Student: The target is a YhcH/YjgK/YiaL family protein from Enterobacterales: LHTQPPDALRPEVHRQNVDVQFLVSGTELIGVAADSGDNVVHQELLAQRDILFYQDVADESWLTMQPGNFAVFFPQDVHRTACINQRPSEIRKVVVKIPLASFSA

The starting design is an 82-residue minibinder: MTEEKRAYLKKKKKKLKSVKSDDGGFIIVVFPFPSKGFPTKAVAFVPIRPDETPEEIRKRIEIAEKVFEIIMKVVKKLYKLQ

The two are predicted to dock like this:
Amino acid sequence: LHTQPPDALRPEVHRQNVDVQFLVSGTELIGVAADSGDNVVHQELLAQRDILFYQDVADESWLTMQPGNFAVFFPQDVHRTACINQRPSEIRKVVVKIPLASFSA
Amino acid sequence: MTEEKRAYLKKKKKKLKSVKSDDGGFIIVVFPFPSKGFPTKAVAFVPIRPDETPEEIRKRIEIAEKVFEIIMKVVKKLYKLQ
């Protein structure tokens, strides 16, 4: 997996699963935004894969990911992963999707 | 950042190194990761939305702590640290 410019990547959001991403090697930036409900949908795969891609989002906050870091994205946390940090890099990461309902008492 | 949220982070101080509450409405939770040859600390990023209630924030952090335990088991296999 190689990082790309942010404009080549689509922000995504999940409705049912917590998305856990752990960076094993390389570096990436991840853009994070609250799901406003006003974003233009690029591709909807909610029934198939629990994923919704937006064309873009406003007001992203940026995480600098380094090996050993992980991020926990809850449903409605919009995230744009694999963005270039300073220069393109090859990254390896572990992605785990866990149903949010599994954490209910 | 609310009083309740601040008190919770204080109680978890030995597991939390920083809070990024004024940079776009998300909080960074830092978990130490004891490992030889592994990055000296694992950092969990847990975004907190501006409209979340103190109860919703507490739930996110509790879930993130459970996720940390799950991820550490997976990561230990990858780095052969078991």

Where do they meet?

Tutor: The binder's third strand, around residues 43 to 47, pairs through backbone hydrogen bonds with target G68, F70 and V72. Its second helix covers a hydrophobic surface including target V20, F22, F74 and F103, and binder R60 forms a salt bridge with target D77. All structures and binding effects here are computed estimates, untested by experiment.

Student: The first step changes the binder's pairing strand with F45Y+V46I. F45 lies against target L63, M65, N69 and A71, and V46 against target V72.

Tutor: Predicted binding is essentially unchanged. Y45 keeps the backbone bonds but leaves target A71, while I46 only grazes target V72 and F74. The extra bulk seems to find no useful grip.

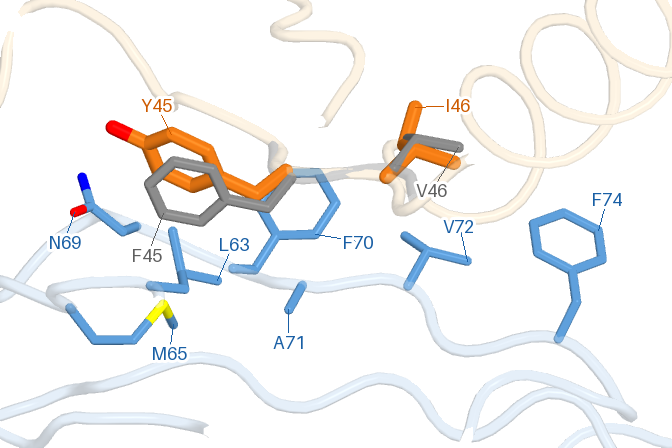
F45Y+V46I near target L63, M65, V72 and F74, with old side chains gray, new ones orange and target residues blue. Here and below, any dashes link polar atoms that lie close in one sampled model; the discussion ignores those that don't recur across predictions.

Student: What about A42I+V43T on the same strand? A42 just brushes target G68, and V43 bonds to the backbone of target G68 and F70.

Tutor: That gives a predicted gain and becomes the current lead. I42 reaches target F22, G68 and F70, while T43 preserves the pairing. Burying isoleucine against aromatic rings is a plausible cause, though neither substitution is tried alone.

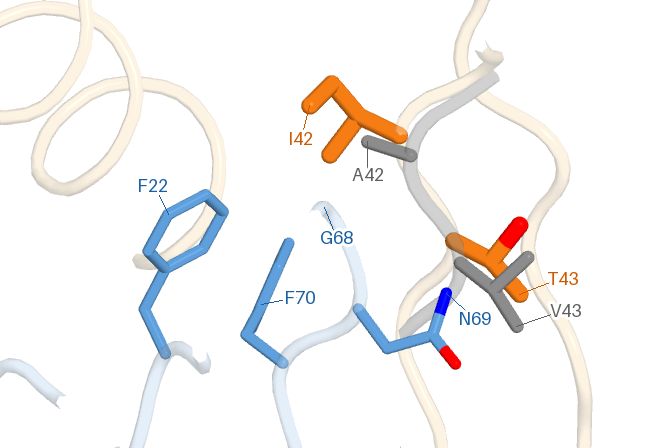
A42I+V43T beside target F22, G68 and F70.

Student: Next is F45V, shrinking the side chain that spans target L63 to A71.

Tutor: The prediction hardly moves, so the current lead stays. V45 loses target A71 and the backbone bond to target V72, but binder F26 gains one to target S61, perhaps compensating.

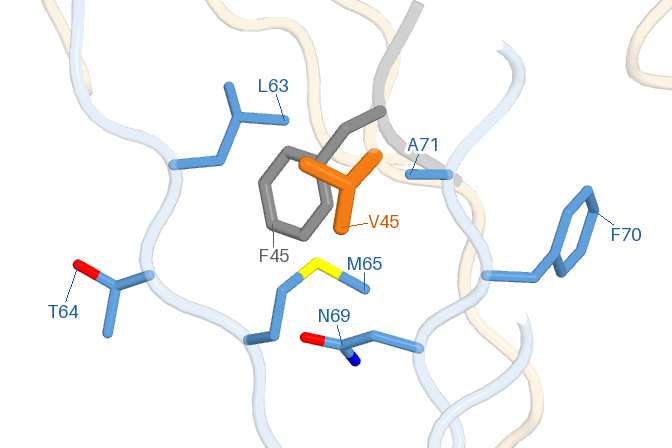
F45V among target L63, M65, N69 and A71.

Student: And F45L, putting leucine on that same patch?

Tutor: Again, no real change is predicted. L45 keeps the strand pairing and touches target L63 and N69, giving up M65 and A71. An aromatic ring appears dispensable here.

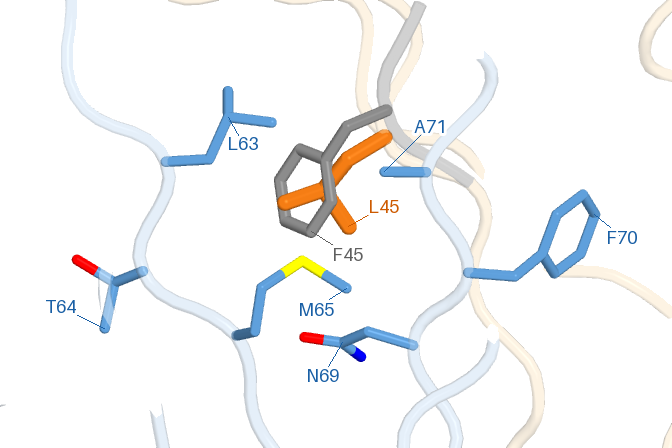
F45L facing target L63, M65, N69 and A71.

Student: R49L alters a loop residue resting on target A34.

Tutor: It comes out level in the predictions. L49 retains target A34 and adds Q76, suggesting that this contact needs no positive charge.

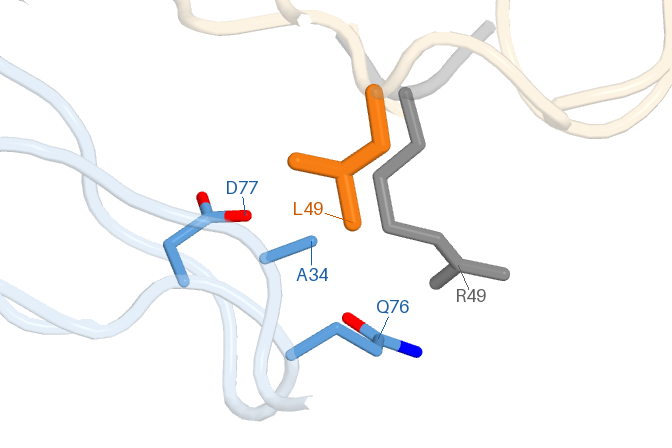
R49L near target A34, Q76 and D77.

Student: G24N is in the loop before the second strand, where the glycine has no lasting contact with the target.

Tutor: A predicted gain makes this the current lead. N24 hydrogen-bonds to target S61 through the backbone, and elsewhere binder F38 meets target P67 as the helix contacts shift. Asparagine suits turns, so it may steady the loop against the target.

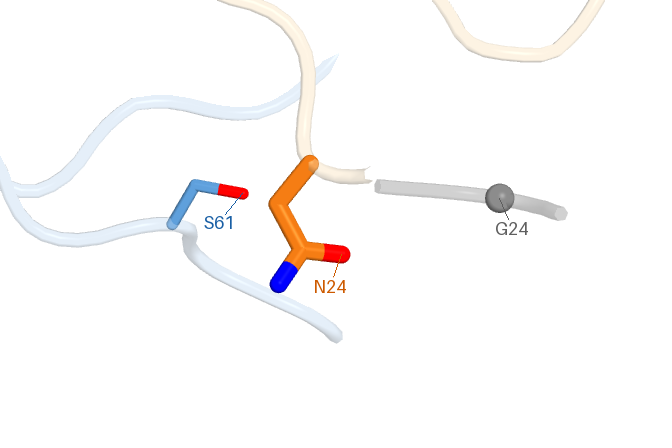
G24N beside target S61, with the old binder overlaid on the new pose.

Student: Now F45Y+A64V. F45 still covers the patch around target L63, and A64, in the second helix, skims target F74.

Tutor: The pair brings a predicted loss and is dropped. V64 presses on target V72 and F74, Y45 leaves target M65 and A71, and binder R60 loses its salt bridge. Crowding under the helix is possible, but this step cannot separate the substitutions.

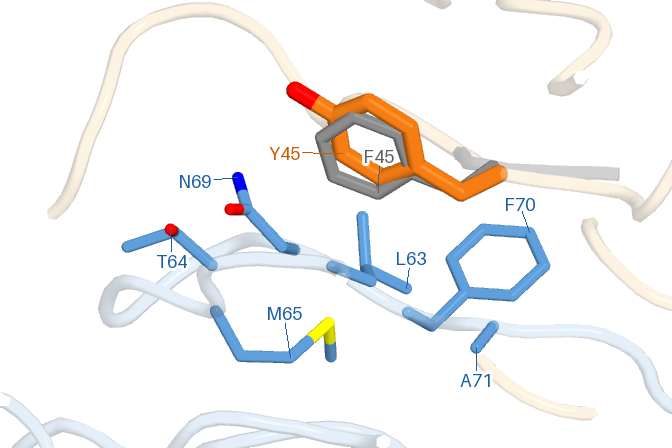
F45Y beside target L63, M65, N69 and A71.

Student: How about K13G+F45Y+V75I? Loop residue K13 is off the interface, F45 is as before, and helical V75 touches target F22.

Tutor: Together they are neutral in the model. G13 contacts nothing on the target, Y45 loses target M65, and I75 adds target F70. Additional contacts alone evidently need not help.

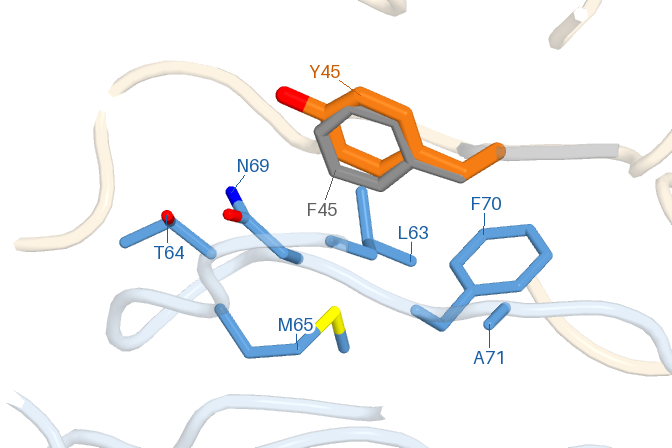
F45Y with target L63, M65, N69 and A71.

Student: M1Q+D22G+V30E changes the N terminus, the loop and the second strand. None of the old residues holds on to the target.

Tutor: The result is a predicted gain, and all three enter the current lead. G22 lightly touches target E60 and S61, Q1 and E30 stay clear, and binder F31 now meets target F70. Removing an aspartate near acidic target D59 and E60 might ease repulsion, but the credit belongs to the set.

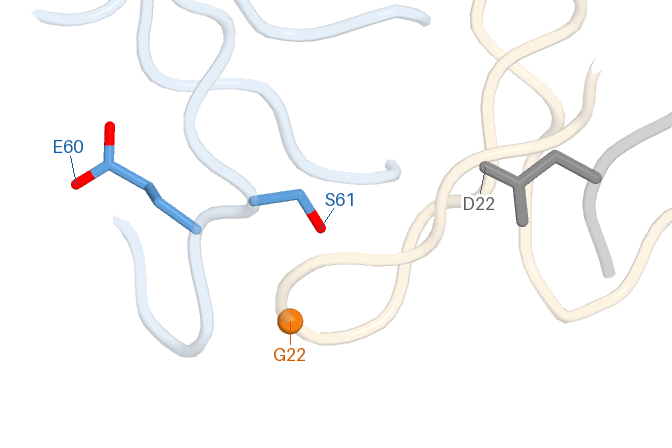
D22G near target E60 and S61, with the old binder overlaid on the new pose.

Student: Then Y8R+S21I. Y8, in the first helix, is away from the target, while loop residue S21 nestles against target S61 with a backbone hydrogen bond.

Tutor: This is a predicted loss. Neither new residue engages the target, so that bond disappears. I suspect the loop substitution, although R8 could contribute.

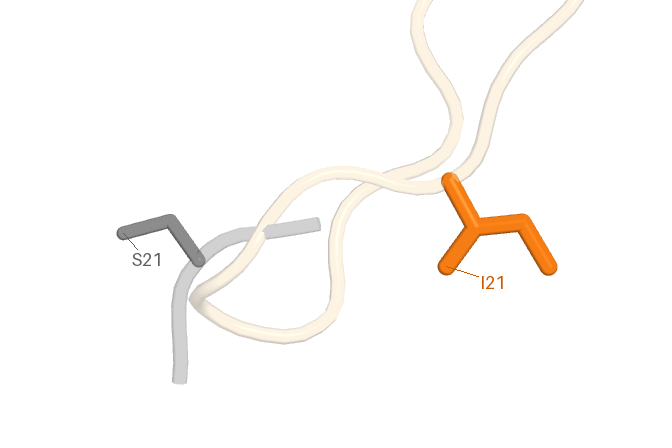
S21I with the old binder overlaid on the new pose and no target residue close enough to draw.

Student: K59R+V67I is all in the second helix. K59 has no regular partner, and V67 touches target V72 and F103.

Tutor: Predicted binding stays about where it was. R59 hydrogen-bonds to the backbone of target F103, and I67 extends to target V18 and V20. There seems to be room for isoleucine, but the pair is not kept.

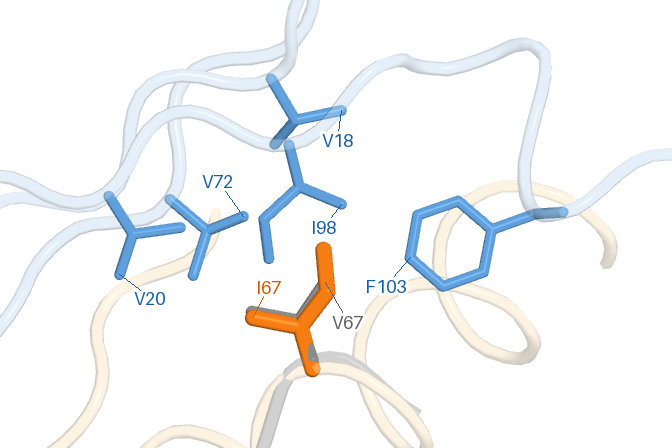
V67I among target V18, V20, V72 and F103.

Student: What does F45Y do alone, on the patch of target L63, M65, N69 and A71?

Tutor: It makes no appreciable predicted difference. Y45 loses target M65 but keeps the backbone bonds. The hydroxyl looks tolerated, which points toward A64V in the earlier F45Y+A64V loss.

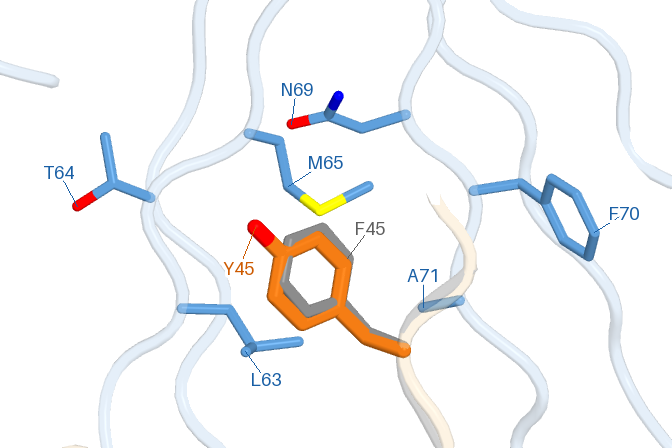
F45Y against target L63, M65, N69 and A71.

Student: And S21I alone, replacing the serine bonded to target S61?

Tutor: A predicted loss follows, even without Y8R. I21 loses hold of the target, and binder F45 slips off target M65 and A71. A bulky, branched side chain probably disfavors the loop shape that serine allows.

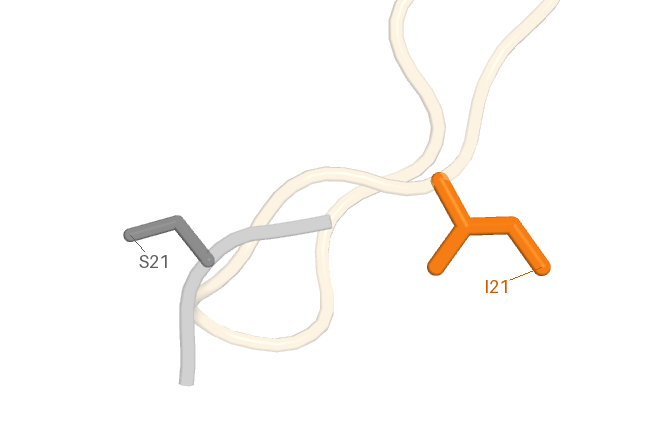
S21I with the old binder superposed on the new pose and no target residue near enough to show.

Student: I28A is in the second strand, where the isoleucine does not engage the target.

Tutor: The model returns a predicted loss. A28 has no target partner either, and only the contact between binder F45 and target A71 goes. That explains little; I28 may support the binder's own fold.

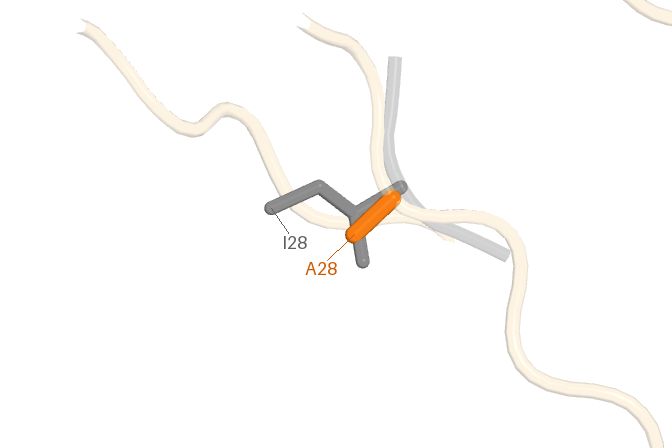
I28A, with no target residue close enough to draw.

Student: K41I sits early in the pairing strand, where the lysine grazes target G68.

Tutor: Neither gain nor loss is predicted. I41 also just grazes that glycine, so the added hydrophobicity probably has little to bury against.

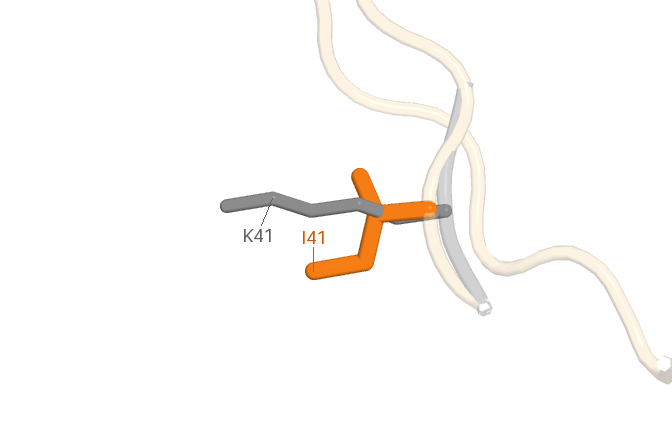
K41I, with no target residue near enough to show.

Student: Now K59R by itself, at the helix position without a regular target partner.

Tutor: It ties with the current lead in the predictions. R59 again bonds to the backbone of target F103, but a likely exposed bond must compete with water and may be worth little.

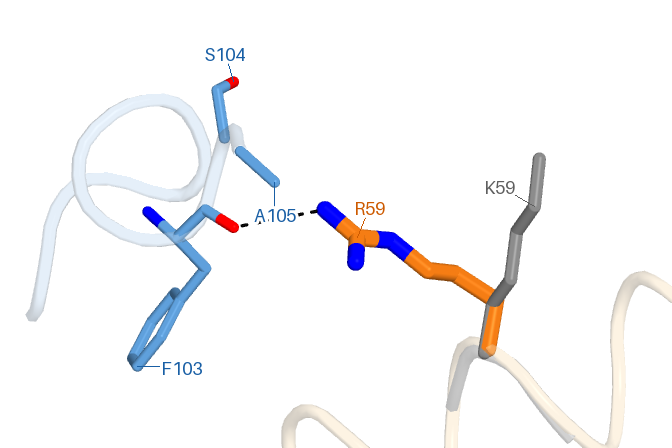
K59R near target F103, S104 and A105.

Student: K14N+G25Y changes a loop lysine and a glycine in the second strand, neither in steady reach of the target.

Tutor: Here the predicted loss is large. Neither new residue contacts the target, while binder F38 leaves target P67 and binder V67 trades target V72 for V20. Those shifts hardly explain the size. Tyrosine may distort the neighboring loop where glycine fits, but N14 is not ruled out.

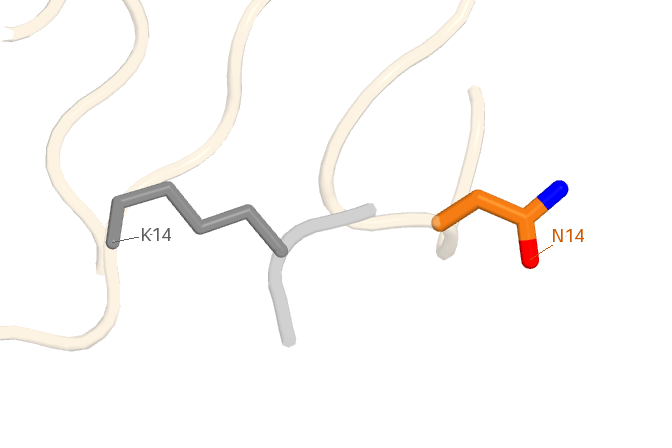
K14N with the old binder overlaid on the new pose and no target residue close enough to draw.

Student: Next comes K17R+K59R+I71L. Both lysines, K17 being in the first strand, lack target partners, and helical I71 lies on target V20, F70 and V96.

Tutor: The combination yields a predicted loss. R17 stays clear, R59 meets target F103, and L71 keeps target F70 but exchanges V20 and V96 for F22. Since K59R alone is neutral, leucine's different shape is a reasonable suspect, though R17 could matter.

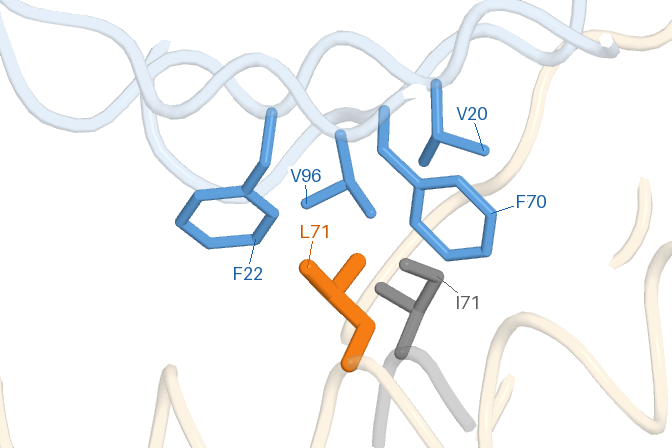
I71L among target V20, F22, F70 and V96.

Student: What about A64V alone, where alanine skims target F74?

Tutor: On its own it produces a predicted loss. V64 contacts target V72, while binder V46 and V67 both lose that residue. In both designs carrying it, valine may wedge the helix out of position, and it is also a poorer helix former than alanine.

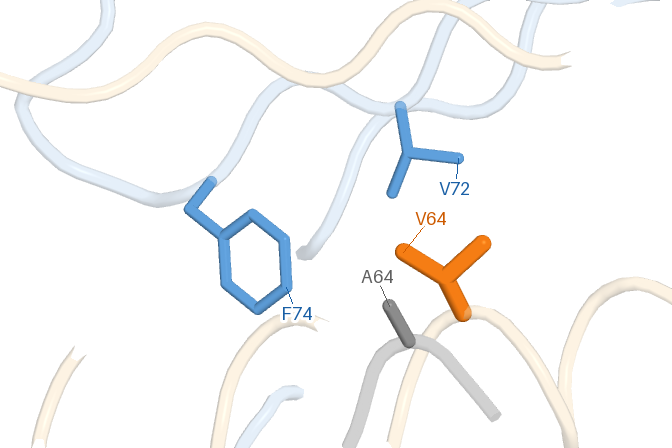
A64V beside target V72 and F74.

Student: Which design is best overall?

Tutor: The one carrying A42I+V43T, G24N and M1Q+D22G+V30E, a large predicted gain over the start, with a confidently modeled interface: QTEEKRAYLKKKKKKLKSVKSGDNGFIIVEFPFPSKGFPTKITAFVPIRPDETPEEIRKRIEIAEKVFEIIMKVVKKLYKLQ

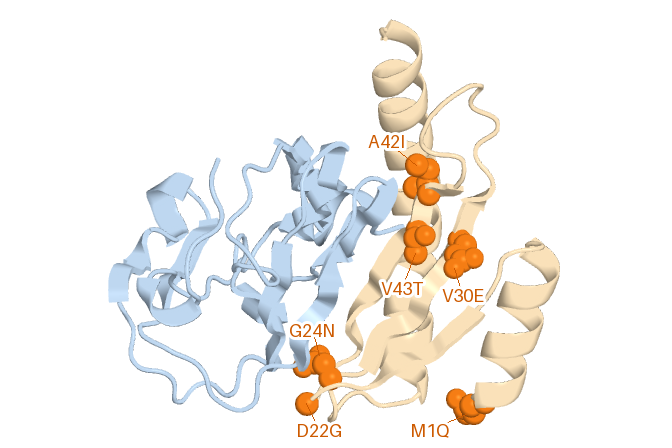
The final complex, with the target pale blue, the binder pale orange and side chains differing from the start as orange spheres.

Student: So what does this target want from a binder?

Tutor: The predictions favor a strand whose positions 43 and 45 pair with the backbone of target G68, F70 and V72. Position 45 accepts phenylalanine, tyrosine, leucine or valine. Isoleucine at 42, introduced with threonine at 43, suits target F22 and F70.

They also favor a loop of small or polar residues, binder S21, G22 and N24, beside target S61. The helix should present hydrophobic side chains, including binder I63, V67, I71 and V75, to the surface running from target F103 to F22, with a small alanine at 64. Binder R60 pairs with target D77, though its worth is not tested directly.

Avoid isoleucine at 21, valine at 64 and alanine at 28, each a predicted loss alone. Be wary of tyrosine at 25 and leucine at 71, which appear only in losing combinations. Extra contacts at the rim, as from 49 or 59, bring no predicted benefit.